A minibinder against a MORN repeat variant from Lishizhenia

The surface covered by the binder on this Lishizhenia MORN repeat variant consisted largely of β-strands and their adjoining loops. Valines, isoleucines and glycines lay there among histidines, tyrosines and charged side chains.

Target sequence: MKHLKFLTAVLLSTTLVACGSSDEKKENKTEEQSIDLASLPLKDTTDNNIYQEWYEGHKQIKIKGGLDKDGKRHGVWKFYDVDGKDRSITTYKNGLRHGHTVVYYPNGMLNYKGEYDNDSTVGEWKFYMPDGSISKIVNYDEEK

The binder, 63 residues long, met this surface mainly through two helices.

Starting binder sequence: MKKTSDEREAEFIKERIEEAKEENNEEMIKLIKEARLSNLRAEGASEEKIEKFKKWFESVLAE

All structures and binding outcomes described here were computed, and none was measured. Each step made one mutation in the parent sequence, meaning the best design up to that point, and was compared with it.

1. N39Y replaced an asparagine in binder helix 2 that rested against target V102 and hydrogen-bonded to target Y104. The mutation was predicted to be advantageous and was carried forward. The tyrosine kept the V102 contact and both lay against and hydrogen-bonded to target K113, while binder S5 gained hydrogen bonds to target H100 and E115. The larger ring probably covered more of the strands and helped seat helix 1.

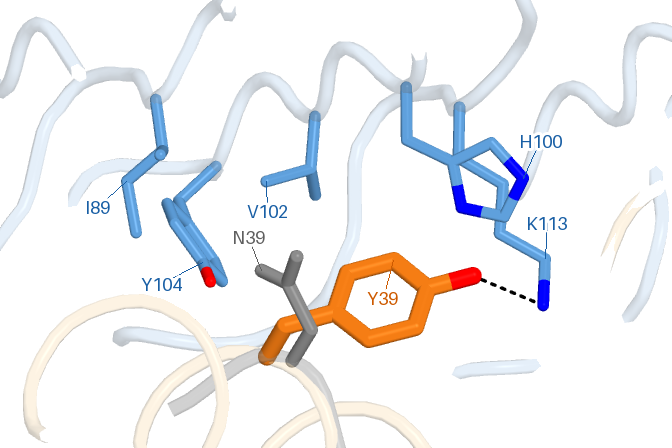
N39Y near target H100, V102, Y104 and K113, with the old side chain gray, the new one orange and target residues blue. Each close-up shows one of several predicted models, with close polar atoms joined by dashes; the description keeps to bonds found in a majority of the models.

2. Binder E43, in helix 2, formed a salt bridge with target K113 before the mutation E43L. This variant scored below the parent sequence and was dropped. Leucine reached target L110, but the salt bridge disappeared, as did hydrogen bonds from binder S5 and E9 to target H100. A nonpolar contact was apparently a poor substitute for a negative charge beside the lysine.

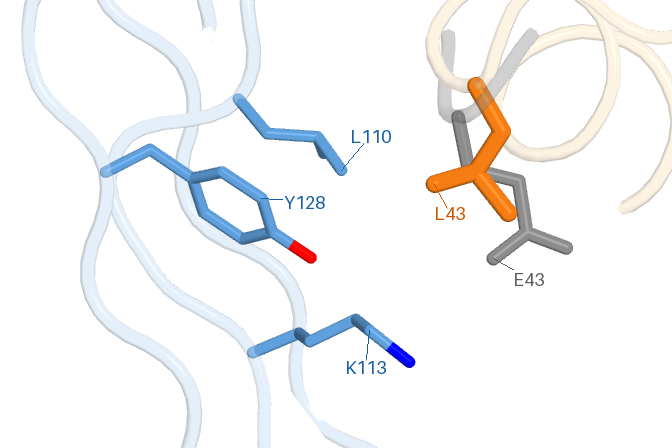
E43L with target L110, K113 and Y128.

3. A35R exchanged a helix 2 alanine, nestled against target V76 and I89, for arginine. It came out far behind in the prediction and was discarded. The binder could no longer be placed reliably on the target, so no new contacts could be assigned. Most likely a long, charged side chain had no room where a methyl group had met a hydrophobic surface.

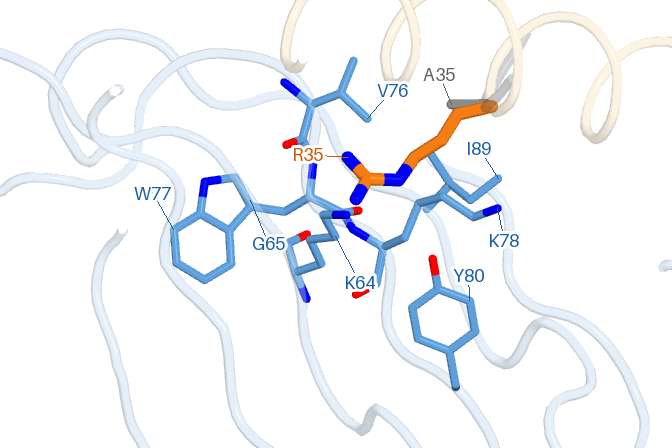
The A35R variant overlaid on the parent's pose, near target K64, V76, K78 and I89.

4. In helix 1, S5A removed the hydroxyl of a serine that hydrogen-bonded to target H100 and E115. The change was predicted to be damaging, and serine stayed. Alanine made no lasting contact with the target, which suggested that these polar bonds helped anchor the start of the helix.

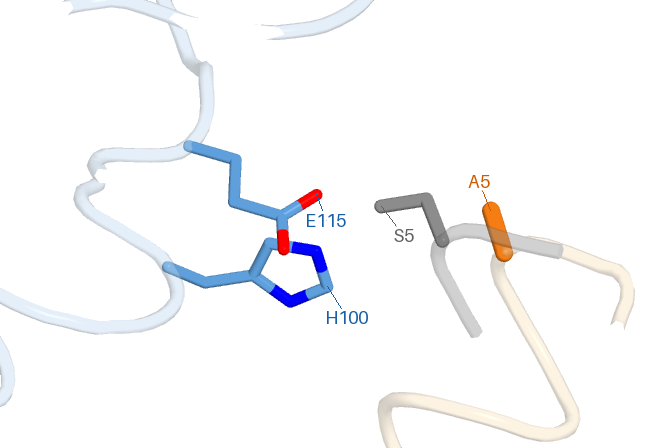
S5A with target H100 and E115.

5. M28R altered a helix 2 methionine that touched target I50. The variant scored about level with the parent sequence, which was retained. Arginine lay over target G66 and hydrogen-bonded to the backbone of target L67 and H74. These bonds may have offset the losses, which included the contact of binder L31 with target K64.

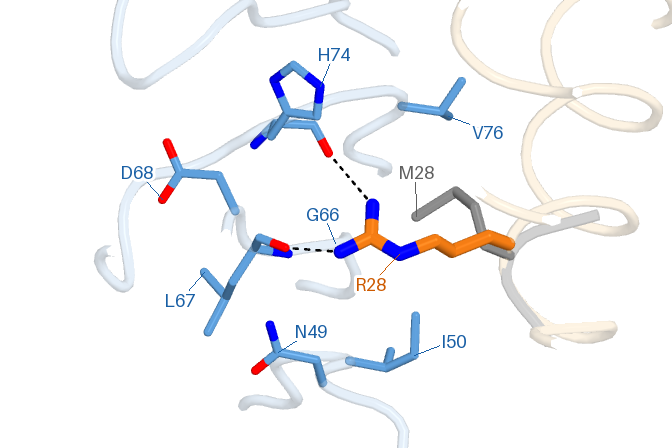
M28R among target I50, G66, L67 and H74.

6. N25P fell in the loop between the two helices, where the binder's asparagine touched target N48 and hydrogen-bonded to its backbone. It was predicted to be severely damaging and was not kept. Proline only grazed N48, binder I32 left target V76, and binder S5 and E9 each lost a hydrogen bond to target H100. Proline cannot donate a hydrogen bond and restricts the backbone, so it may have disturbed both helices.

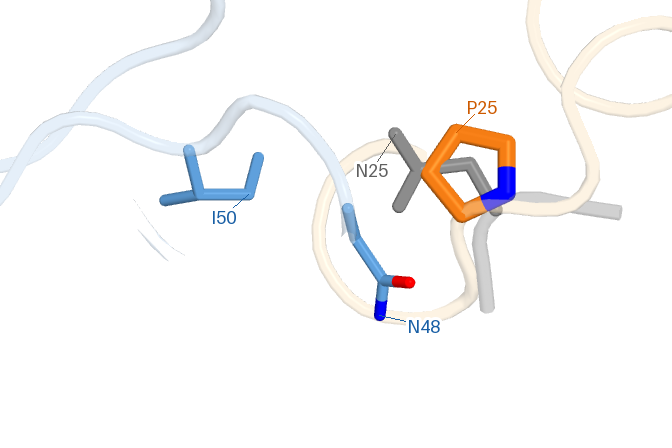
N25P beside target N48 and I50.

7. F12Y added a hydroxyl to a helix 1 ring that sat against target H98 and G99. The variant came out ahead in the prediction and became the parent sequence. Tyrosine contacted target T91, K93 and H98 and hydrogen-bonded to the backbone of target Y92. That bond, added to aromatic packing, plausibly outweighed losses elsewhere, such as the hydrogen bond from binder S38 to target D86.

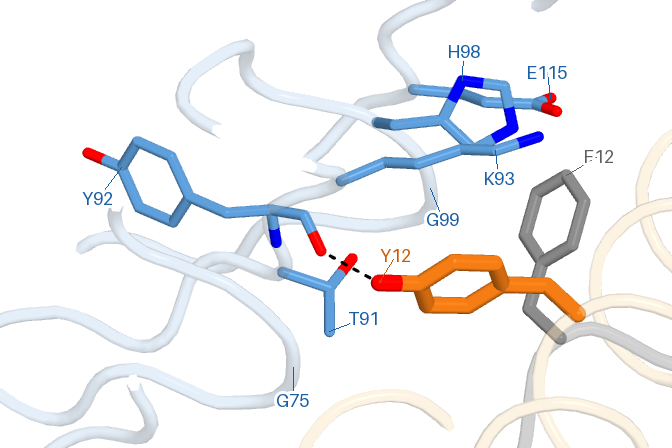
F12Y among target T91, Y92, K93, H98 and G99.

8. A42L enlarged a helix 2 alanine that adjoined target V102 and L110. It scored far below the parent sequence and was set aside. Leucine met target Y104 instead, and the effects spread: although some contacts formed elsewhere, binder E27 lost its salt bridge to target K64, and binder M28 left target G75 and V76. The extra bulk seemed to have shifted the helix on the strands.

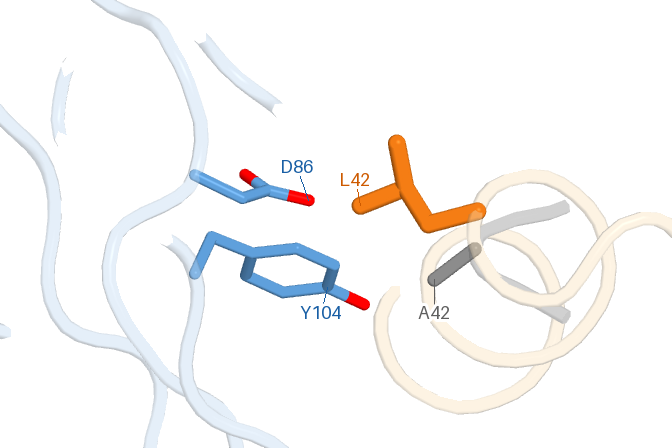
A42L near target D86 and Y104, with the old binder overlaid on the new pose.

9. E43D shortened the helix 2 glutamate, which by then touched target K113 without a salt bridge. The mutation was predicted to be advantageous and was adopted. Aspartate kept the contact and formed the salt bridge, despite lying near the like charge of target E124. Taken with E43L, this suggested that the site favored an acid, and that the shorter one placed its charge better.

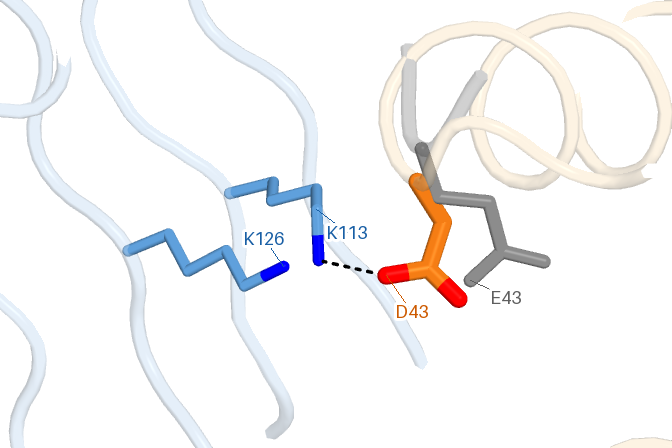
E43D with target K113 and K126.

10. E63Q neutralized the side chain of the binder's last residue, which had no persistent contact with the target. It was predicted to be tolerated, and the parent sequence stood. Glutamine found no partner either, presumably because this position lay outside the interface.

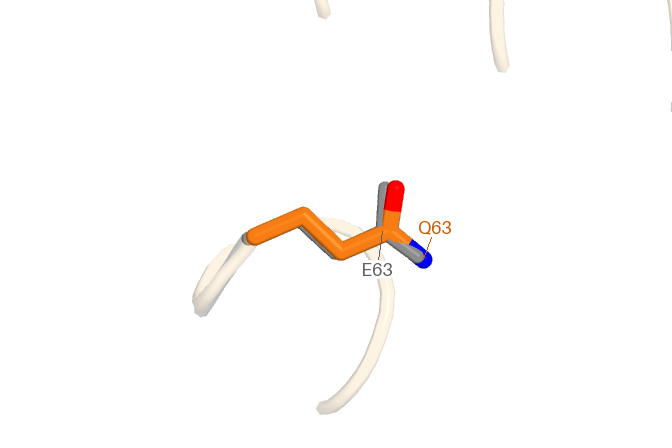
E63Q, with no target residue close enough to be drawn.

11. M28L put leucine in place of the helix 2 methionine, which now spanned target I50, G75 and V76. The prediction placed this variant far behind, and methionine remained. Leucine merely brushed target I50 and G66, binder L31 left target V76, and binder E34 lost its salt bridge to target K78. Since arginine had been tolerated, length and flexibility probably mattered more here than hydrophobicity alone.

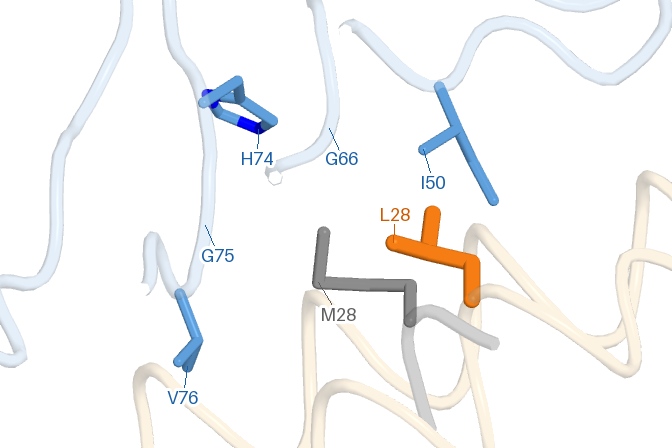
M28L among target I50, G66, G75 and V76.

12. Binder R36, in helix 2, hydrogen-bonded to target H100 before the mutation R36Q. The variant scored below the parent sequence and went no further. Glutamine scarcely reached H100, and binder S5 lost its bond to the same histidine. Binder Y12 also lost its packing against target Y92 and a hydrogen bond to the backbone of target G75. Arginine's reach may thus have steadied helix 1 as well.

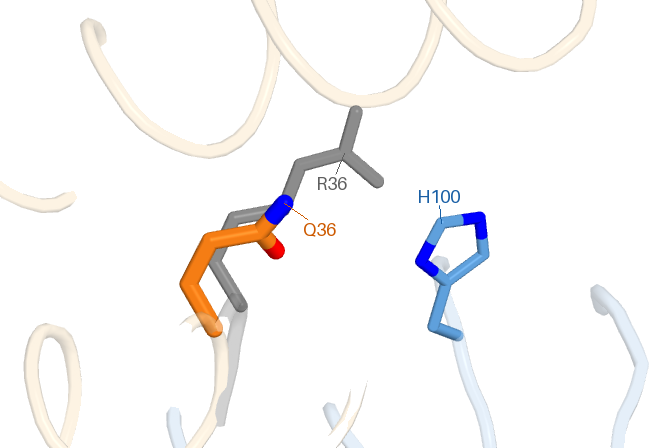
R36Q beside target H100.

13. L31F introduced an aromatic ring where a helix 2 leucine fitted against target K64, V76 and K78. It was predicted to be damaging, so leucine was kept. Phenylalanine retained those partners and added target G65. Elsewhere contacts both formed and broke, the losses including the hydrogen bond from binder E19 to target H74. These mixed changes did not clearly explain the outcome.

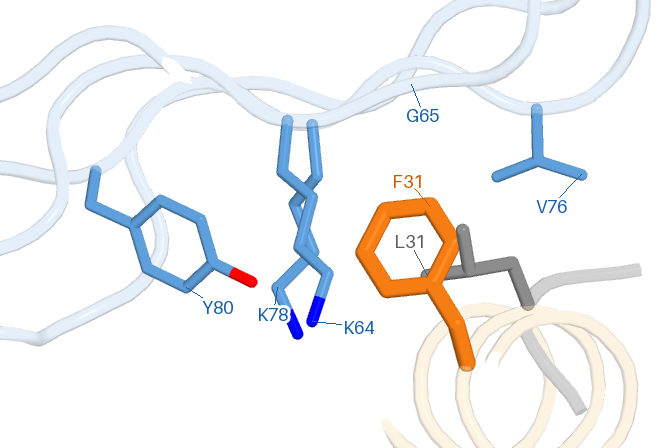
L31F among target K64, G65, V76 and K78.

14. I32Y replaced a helix 2 isoleucine that leaned on target V76. This variant scored far below the parent sequence and was discarded. Tyrosine covered target G75 as well as V76, but binder Y12 lost its bond to G75 and its packing against target Y92, and binder R16 lost a hydrogen bond to target H74. The ring probably crowded an area used by helix 1.

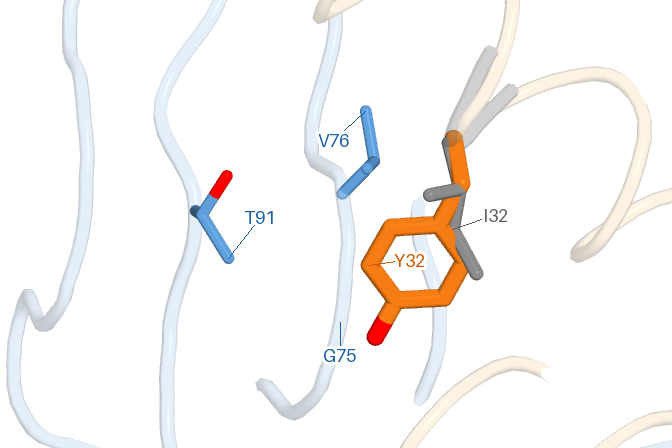
I32Y with target G75, V76 and T91.

15. E34Y changed a helix 2 glutamate that formed a salt bridge with target K78. The two designs came out roughly even in the prediction, and glutamate stayed. Tyrosine lay against target K78, D86 and I89 and hydrogen-bonded to D86, which apparently compensated for the lost ion pair.

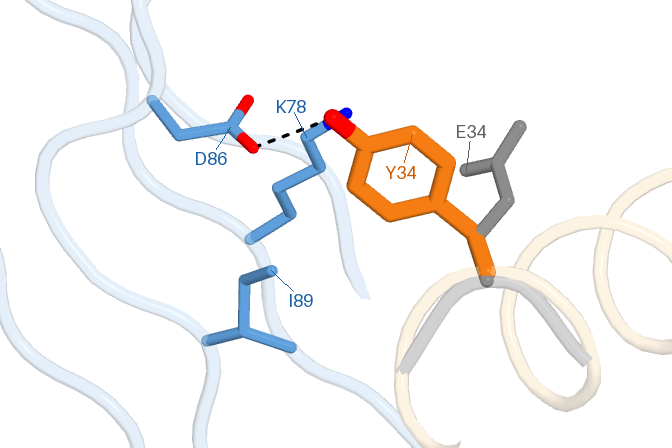
E34Y with target K78, D86 and I89.

16. R36V substituted a short, branched side chain for the helix 2 arginine that hydrogen-bonded to target H100. It came out behind in the prediction and was not adopted. Valine had no stable partner on the target, and binder S5 and Y12 lost the same contacts as with R36Q. Both mutations pointed to a need for a long hydrogen-bond donor here.

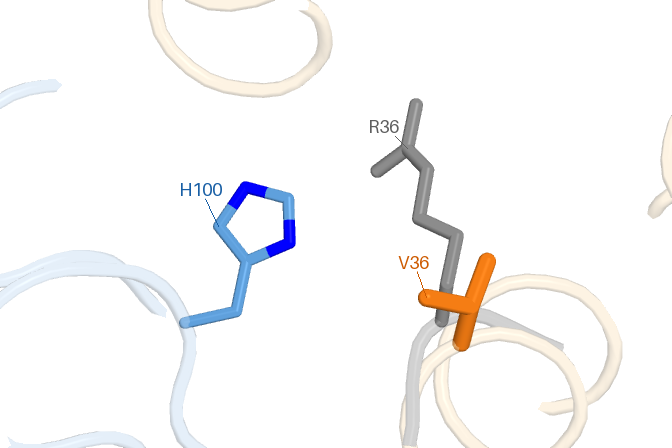
R36V beside target H100.

The best design overall was that of step 9, which combined N39Y, F12Y and E43D. It scored far above the starting design, and its interface was predicted with confidence.

Final binder sequence: MKKTSDEREAEYIKERIEEAKEENNEEMIKLIKEARLSYLRADGASEEKIEKFKKWFESVLAE

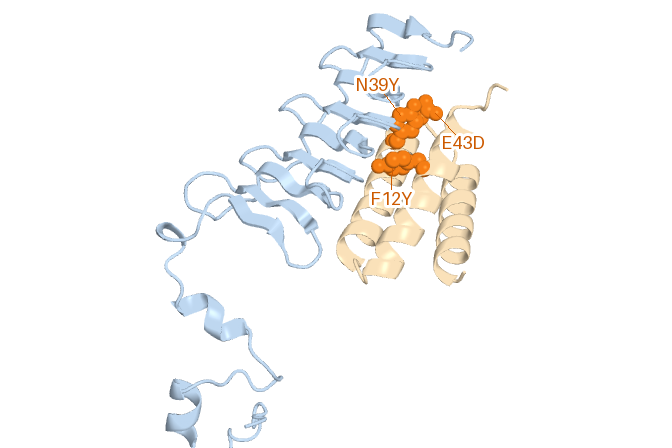
The whole final complex, with the target pale blue, the binder pale orange and the side chains changed by F12Y, N39Y and E43D as orange spheres.

The predictions favored a binder with closely fitted nonpolar side chains around target V76: a long, flexible residue at binder position 28, aliphatic residues at 31 and 32, and alanine at 35. Farther along helix 2 they favored tyrosine at 39 over target V102, alanine at 42 against target L110, and aspartate at 43 beside target K113. Hydrogen bonds completed the interface, from binder Y12 and N25 to the target backbone and from binder S5 and R36 to target H100. Binder positions 34 and 63 accepted the mutations tried. The changes to avoid, by these predictions, were added bulk at 31, 32, 35 or 42, leucine at 28, proline at 25, and loss of the polar groups that reached the target from 5, 36 and 43.